Biochemist: How does a small protein grip a site where prolines and greasy side chains lie among charged ones? Proline has no backbone NH to offer, and exposed charges already have water for company.

Structural biologist: That is the problem on this bacterial N-acetyltransferase, and the candidate is a 69-residue minibinder. Every structure and binding effect we discuss is a computed estimate, presumably sensible but never measured.

Biochemist: The target sequence is: MIETLLIRPEREFDFDKIRSVVKTAFAGAEHTDGDEHNLVDRLRCTNEYIPELSFIAEVNGNIVGYAMFSRINIGITKAIALAPLAVLPDFQGYGIGRALIEAGHKKAAESDYYCSVVLGSPEYYSKSGYLPASPFGIIPPFDVPPRFYMVFPFKPELPHGTVRYSQAFDG

The starting binder is: MKSLFEIFLEFVGKNGFDLETYEKFKDEAKKEIEENNSEEAKKFLKILERIYEFFKEYYGDEDFNFKIQ

Folding the sequences together gives this model.
Amino acid sequence: MIETLLIRPEREFDFDKIRSVVKTAFAGAEHTDGDEHNLVDRLRCTNEYIPELSFIAEVNGNIVGYAMFSRINIGITKAIALAPLAVLPDFQGYGIGRALIEAGHKKAAESDYYCSVVLGSPEYYSKSGYLPASPFGIIPPFDVPPRFYMVFPFKPELPHGTVRYSQAFDG
Amino acid sequence: MKSLFEIFLEFVGKNGFDLETYEKFKDEAKKEIEENNSEEAKKFLKILERIYEFFKEYYGDEDFNFKIQ
């Protein structure tokens, strides 16, 4: 099954299916407001959208996962934020989310971004090399327990400060 | 040449972060400091120790040590 996994940047003709995949992946989750599929659509209409860092995962020609990295700033330093990371329930536990992260980070490392941030479970994201953000002085602009805010450094000289997200995150 | 921090990030990205990884990179950082008085290695070691203490806070010493036989 996973032998046929393809990770690639999204294209416009994928958008309707991506919306459905993201909506389904987050359906019933207790720590979501159910808006992740709308966030994706809003981000695509902003300067923070990075098409080459927005990836789909296909299994046997079917889209089963999606990851979007969008531009953020920490002070004057350019960085990216992973949101959403979505994998259809039947396809979870096979490493597809990690493969999406790896593809995004490999591509992002070719550019001038200093780090990638994510809000999510440390048990999950630490497997992809995310580390707690608080020890680096990288602070989310919202009130969450520190253990859920994480950073993947691309460069050893990390910025510090409060992260500034796209206005698309405001709803 | 890749710095010790870059090597650490690549390693953690592939294998995750655990006690074995912490000890491996702590030892490598201390060796670099001793042999070369590297300011980069000193900065790395300080960050590594803070990361370790953060994981201990969330998982406890006993839980973090589960991966060591």

How do they meet?

Structural biologist: Mainly through the binder's first and third helices, which cover the target's Leu131, Phe136 and several prolines. Each step alters the running best and is judged against it.

Biochemist: Take Phe8Tyr with Phe17Tyr, in the first helix and the following loop.

Structural biologist: That is a predicted loss. Both rings originally rest on target Leu131, and the variant has no reliable placement. Hydroxyls may be unwelcome beside that leucine, though either swap could be responsible.

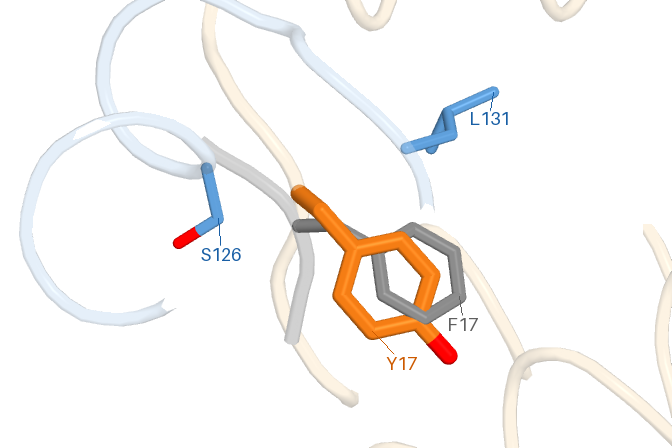
Phe17Tyr near Ser126 and Leu131, with the old side chain gray, the new one orange and target residues blue. In every panel, a dashed line is a polar contact in that particular model; some don't hold up in repeat predictions, and the text doesn't count them.

Biochemist: What about Val12Phe with Phe17Arg?

Structural biologist: It comes out far behind in the prediction. Val12 starts against target Gly129 and Phe17 against Leu131; afterwards the docking is uncertain. Trading a greasy ring for a charge could be costly, but Phe12 is not tested separately.

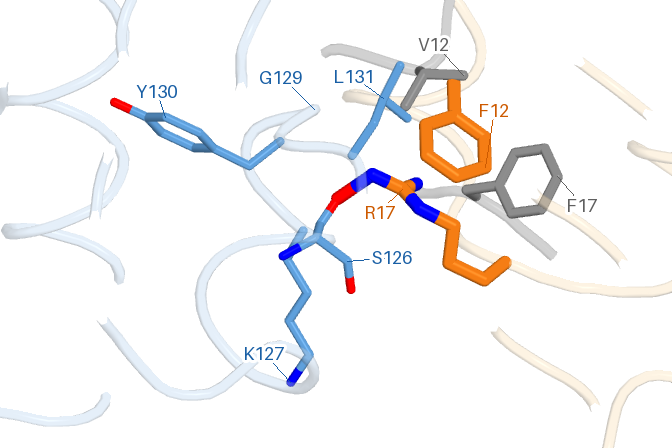
Val12Phe and Phe17Arg near target Ser126, Gly129 and Leu131.

Biochemist: And Leu9Glu, in the first helix?

Structural biologist: A large predicted loss. Leu9 lies against target Pro153, whereas the glutamate version finds no convincing fit. A carboxylate there probably gives up water without gaining a partner.

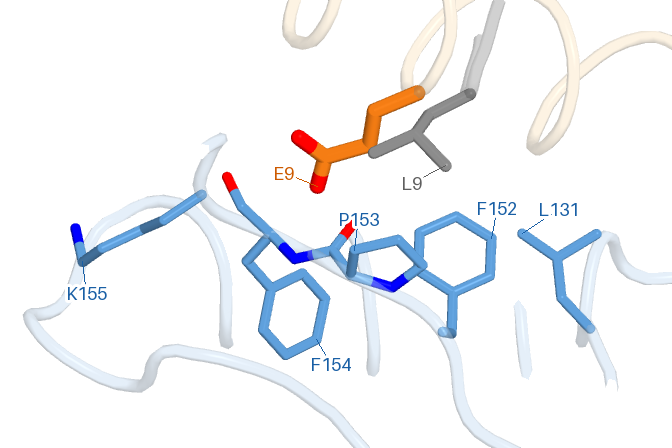
Leu9Glu near target Phe152, Pro153 and Phe154.

Biochemist: How does Val12Trp fare?

Structural biologist: It comes out level, so the starting design stays. Tryptophan reaches target Leu131 where valine met Gly129. The binder shifts, gaining a salt bridge from Lys43 to target Glu157 but losing Ile51's contact with Leu131, among other exchanges. A big ring is apparently tolerated here.

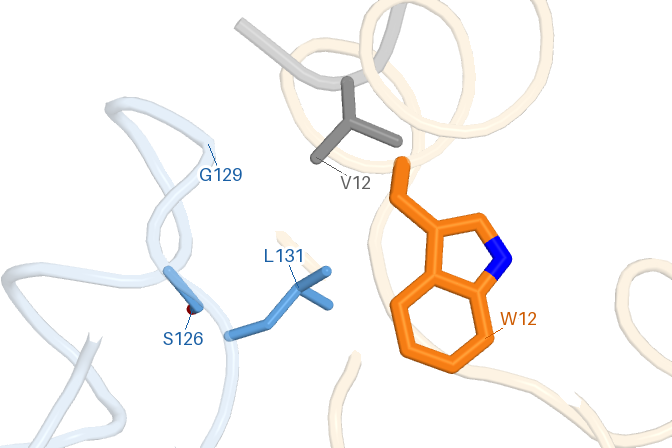
Val12Trp near target Ser126, Gly129 and Leu131.

Biochemist: What of Gly13Thr in the first helix, with Gln69Asn at the tail?

Structural biologist: The pair gives a predicted gain and becomes the running best. Threonine settles against target Gly129, which glycine only grazed, while neither tail residue holds a lasting contact. The binder moves, forming the Lys43 bridge to Glu157 while Phe8, Phe17 and Ile51 leave Leu131. Thr13 is the likelier contributor, though it isn't isolated.

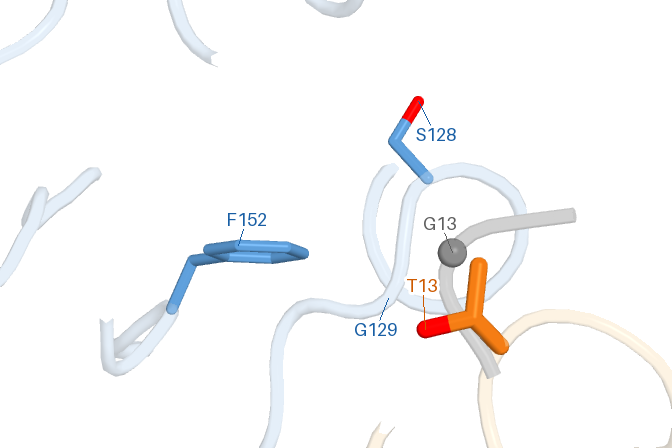
Gly13Thr near target Ser128, Gly129 and Phe152.

Biochemist: Now Ile47Met and Tyr59Phe in the third helix, plus Asn69His?

Structural biologist: Together they fall behind in the prediction. Methionine keeps isoleucine's contacts with target Pro135 and Phe136, position 59 stays marginal, and 69 stays unengaged. A shift in placement breaks the Glu157 bridge and Thr13's contact with Gly129, which may explain the loss.

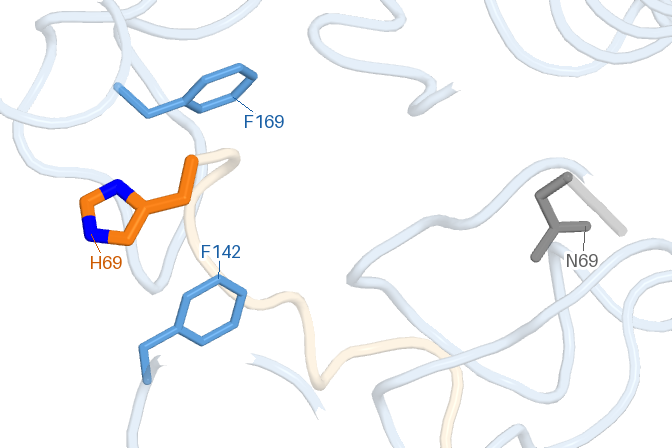
Asn69His with target Phe142 and Phe169, the old binder overlaid on the new pose.

Biochemist: And Val12Ile with Phe55Tyr?

Structural biologist: No clear predicted change, so neither is kept. Valine only brushed target Leu131; isoleucine nestles against Gly129, Leu131 and Phe152, with a backbone hydrogen bond to Gly129. Either ring at 55 covers Pro132. Binder Thr13 loses Gly129 and Phe5 loses Phe136, perhaps offsetting the additions.

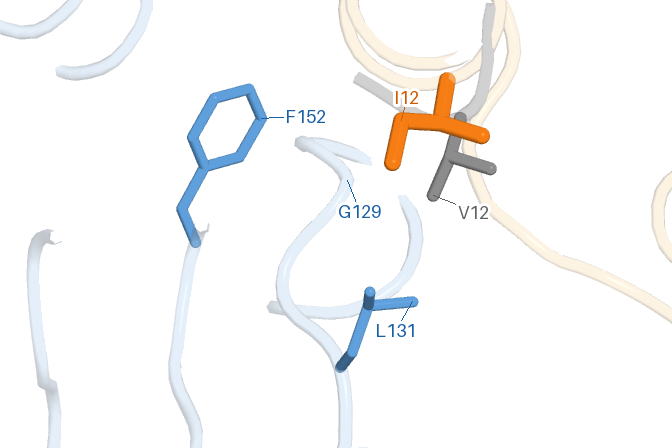
Val12Ile near target Gly129, Leu131 and Phe152, the old binder overlaid on the new pose.

Biochemist: What happens with Tyr58Leu in the third helix and Ile68Asp in the fourth?

Structural biologist: The result is a predicted loss. Position 58 moves from target Pro146 to Arg147, and aspartate abandons isoleucine's contacts with Ser126 and Lys127. Thr13 also slips off Gly129. I can't divide the cost between the swaps.

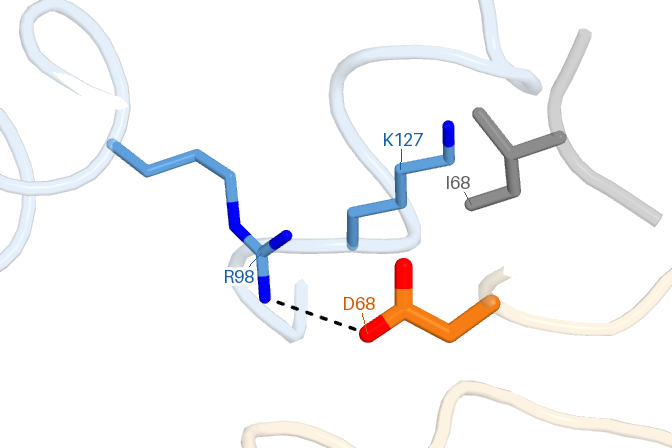
Ile68Asp near target Arg98 and Lys127, the old binder overlaid on the new pose.

Biochemist: Arg50Glu with Phe54Asp, both on the third helix?

Structural biologist: That comes out behind in the prediction. Phe54 spans target Pro132, Pro135, Pro146 and Arg147; aspartate retains only Pro132, and the binder docks differently. Glu50 still meets Pro135, as arginine did. Losing a broad ring against the prolines is the plausible cause.

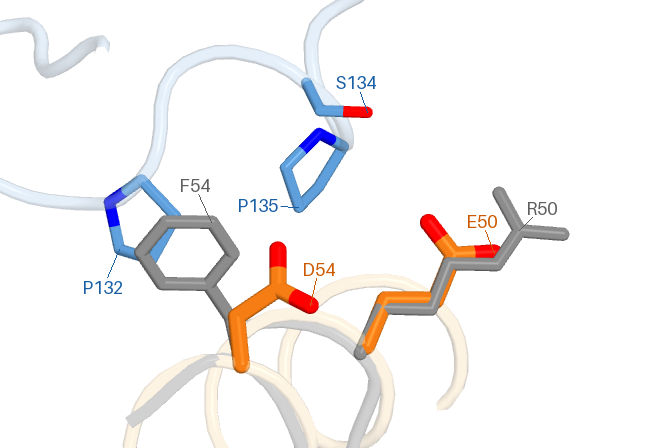
Arg50Glu and Phe54Asp near target Pro132, Ser134 and Pro135, the old binder overlaid on the new pose.

Biochemist: Consider Thr13Arg, Phe55Tyr, Tyr58Asn and Asn69Gln together.

Structural biologist: The prediction is a draw, and the running best stands. Arg13 keeps target Gly129, adds Phe152 and hydrogen-bonds to the backbone of Pro153, but Asn58 gives up Pro146. Tyr55 stays on Pro132, and Gln69 just skims Lys127. The changes may cancel.

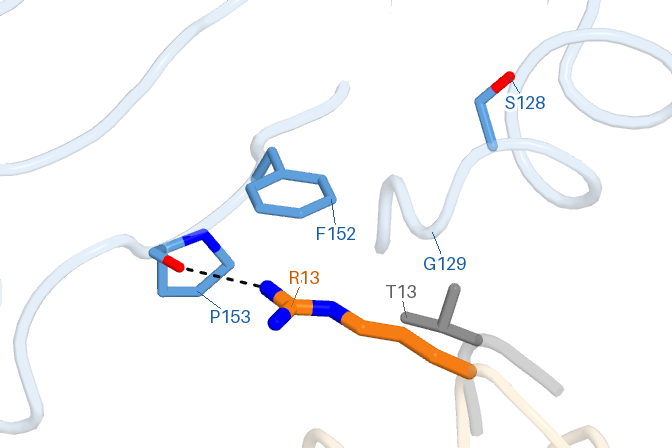
Thr13Arg near target Gly129, Phe152 and Pro153.

Biochemist: And Leu9Pro, Arg50Lys, Phe55His and Ile68Ala?

Structural biologist: They bring a large predicted loss. The old residues touch target Pro153, Pro135, Pro132 and the Ser126–Lys127 pair, respectively, and no trustworthy complex emerges without them. Proline could disrupt the first helix, but the other swaps may share the blame.

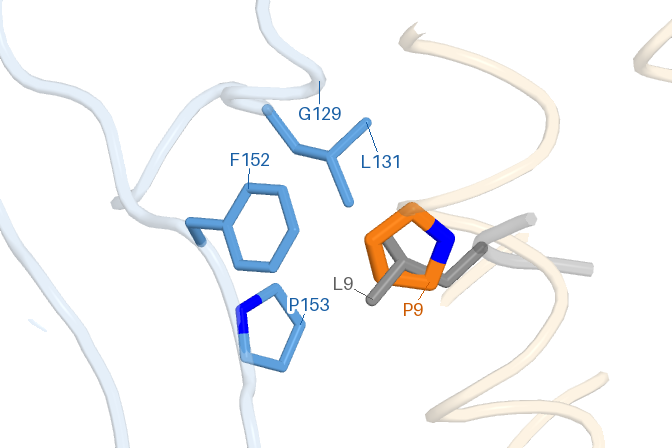
Leu9Pro near target Leu131, Phe152 and Pro153.

Biochemist: What about Lys43Arg, Phe55Tyr and Tyr58Glu along the third helix?

Structural biologist: This set comes out ahead in the prediction and is carried forward. Arg43 preserves the bridge to target Glu157 and also lies against it. Glu58 trades contact with Pro146 for a salt bridge to Arg147, while Tyr55 remains on Pro132. Matching charges at both ends of the helix plausibly helps.

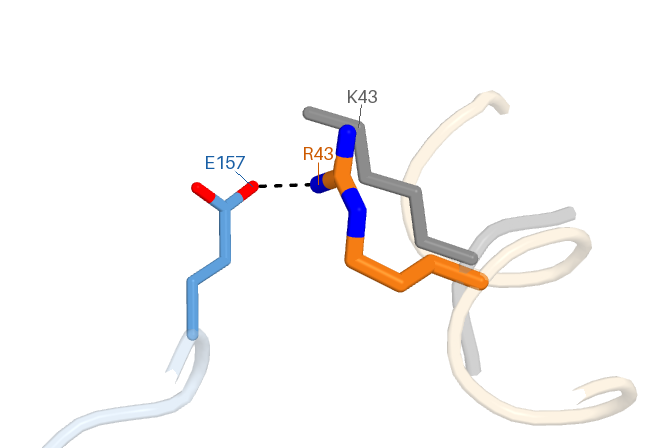
Lys43Arg beside target Glu157.

Biochemist: How about Val12Ile with Glu58Gln?

Structural biologist: A predicted gain, making a new running best. Isoleucine again fills out against target Gly129, Leu131 and Phe152, which valine hardly engaged. Glutamine touches Arg147 without the salt bridge. The binder shifts, laying Phe5 along target Phe154, Lys155 and Pro156. Since Ile12 appeared earlier in a level result, any benefit seems to depend on context.

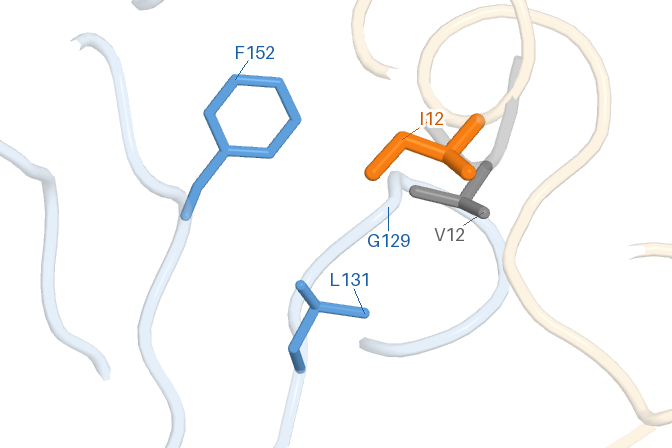
Val12Ile near target Gly129, Leu131 and Phe152, the old binder overlaid on the new pose.

Biochemist: And Ile47Asp alone?

Structural biologist: It comes out ahead in the prediction and is kept. Aspartate still touches target Phe136 but lets go of Pro135, as does binder Ile51. The contacts don't explain this gain. Pairing with Arg43 or Arg50 on its own helix is conceivable, but only a guess.

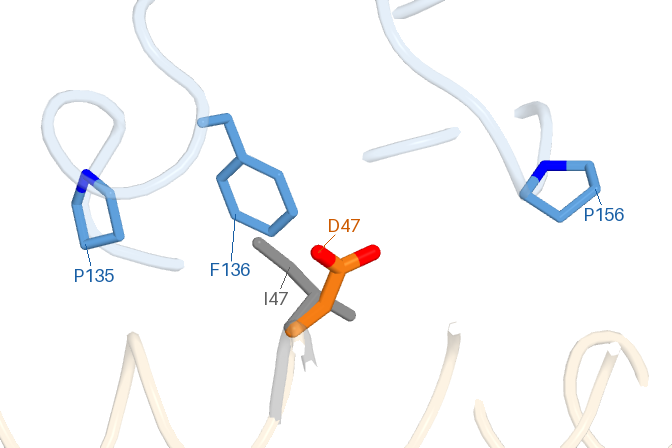
Ile47Asp near target Pro135, Phe136 and Pro156.

Biochemist: What does Asp27Lys, in the second helix, do with Gln58Glu?

Structural biologist: The pair falls far behind in the prediction. Glu58 restores the bridge to target Arg147, and neither residue at 27 engages the target. Binder Ile12 loses Phe152 and Thr13 loses Glu102. Reversing a charge might disturb the binder itself, but the contacts leave so large a drop unexplained.

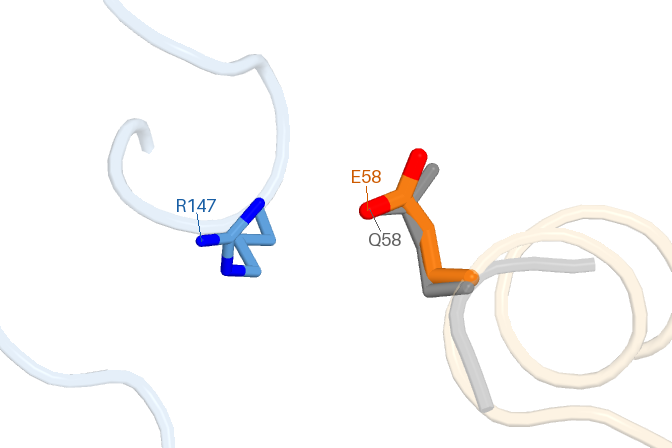
Gln58Glu beside target Arg147.

Biochemist: Then Leu9Val, Thr21Val, Gln58Glu and Ile68Leu?

Structural biologist: These yield a predicted gain, and all join the running best. Val9 stays nonpolar, keeping target Phe152 while releasing Pro153, and Glu58 bridges to Arg147. Position 21, in the second helix, remains unengaged, and 68 loses a faint touch on Glu123. No swap earns sole credit, but Glu58's return points suspicion for the previous loss at Lys27.

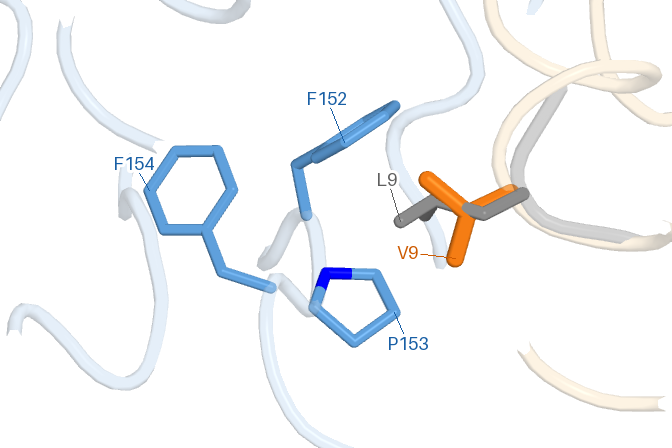
Leu9Val near target Phe152, Pro153 and Phe154.

Biochemist: Asp47Trp with Ile51Met?

Structural biologist: That is a large predicted loss. Tryptophan adds target Leu131 and Pro153 to aspartate's Phe136 contact, but Met51 loses Phe136 while keeping Leu131 and Pro132. Arg43 also stops lying against Glu157. The bulky ring may displace its neighbors, or methionine may simply fit less well.

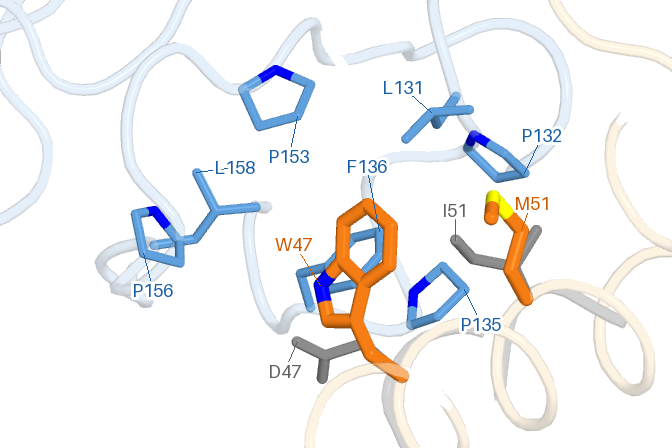
Asp47Trp and Ile51Met near target Leu131, Pro132, Phe136 and Pro153.

Biochemist: And Arg50Trp?

Structural biologist: Tryptophan comes out behind in the prediction. Arginine lies along target Pro135 and hydrogen-bonds to its backbone, whereas the ring scarcely reaches it. A long, flexible donor seems better suited to that proline's carbonyl.

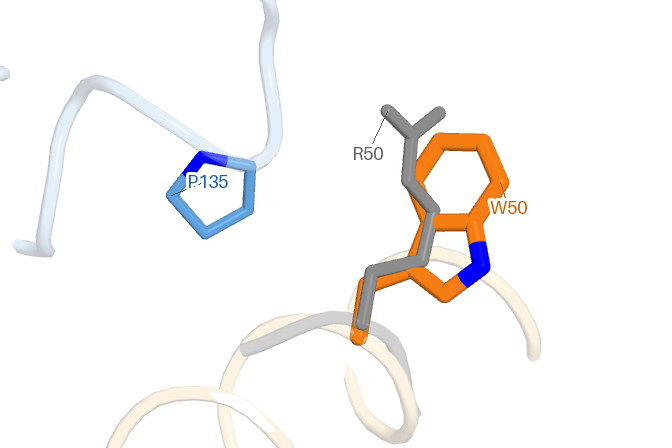
Arg50Trp beside target Pro135.

Biochemist: What about Gly16Tyr, in the loop after the first helix?

Structural biologist: The predicted loss is large. Glycine sits lightly against target residues 126 to 129. Tyrosine gains Lys127 and Ile12 picks up Leu131, but Phe5 loses Phe154, Ile12 loses Phe152 and Thr13 loses Glu102. The loop probably needs glycine's small size or backbone freedom.

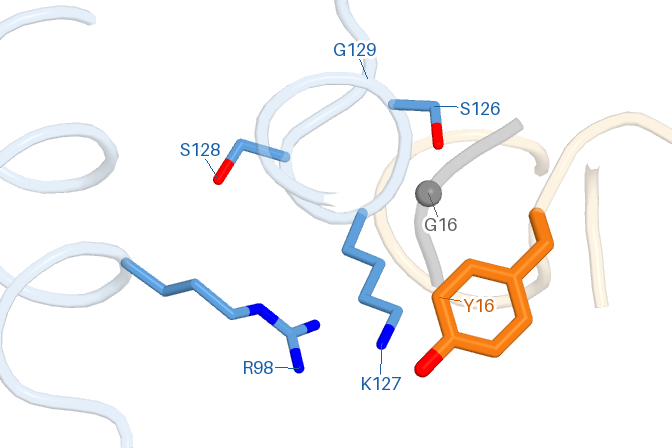
Gly16Tyr near target Ser126, Lys127, Ser128 and Gly129.

Biochemist: Which design is best overall?

Structural biologist: The one from the step that introduces Val9, far ahead of the start in the prediction and with a confidently modelled interface. It carries Leu9Val, Val12Ile, Gly13Thr, Thr21Val, Lys43Arg, Ile47Asp, Phe55Tyr, Tyr58Glu, Ile68Leu and Gln69Asn.

Its sequence is: MKSLFEIFVEFITKNGFDLEVYEKFKDEAKKEIEENNSEEAKRFLKDLERIYEFYKEEYGDEDFNFKLN

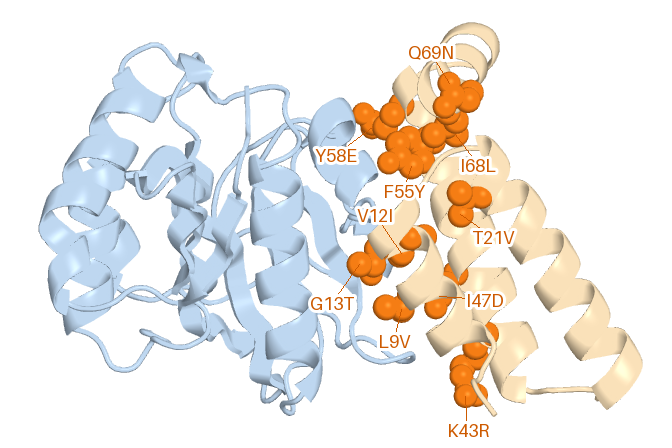
The final complex, with the target pale blue, the binder pale orange and side chains that differ from the start as orange spheres.

Biochemist: So what does this target want from a binder?

Structural biologist: The predictions favor a nonpolar center with matched charges around it. On one side, binder Phe5 covers target residues 153 to 156, aliphatic Val9 and Ile12 meet Phe152, and Phe8 and Phe17 rest on Leu131, with small Gly16 in the loop. On the other, Ile51 meets Leu131 and Phe136, while aromatic rings at 54 and 55 cover prolines.

At the rim, they favor Arg50 donating to Pro135's backbone and a small acid over isoleucine at 47. Binder Arg43, Glu58 and Lys67 pair with target Glu157, Arg147 and Glu123, although glutamine also serves at 58.

They disfavor glutamate at 9, tyrosine at 16 and tryptophan at 50. With less certainty, because the swaps come in groups, they warn against proline at 9, polar replacements at 8, 17 and 54, lysine at 27, and Trp47 with Met51. Extra contacts at one position are no sure predicted gain when neighboring ones are lost.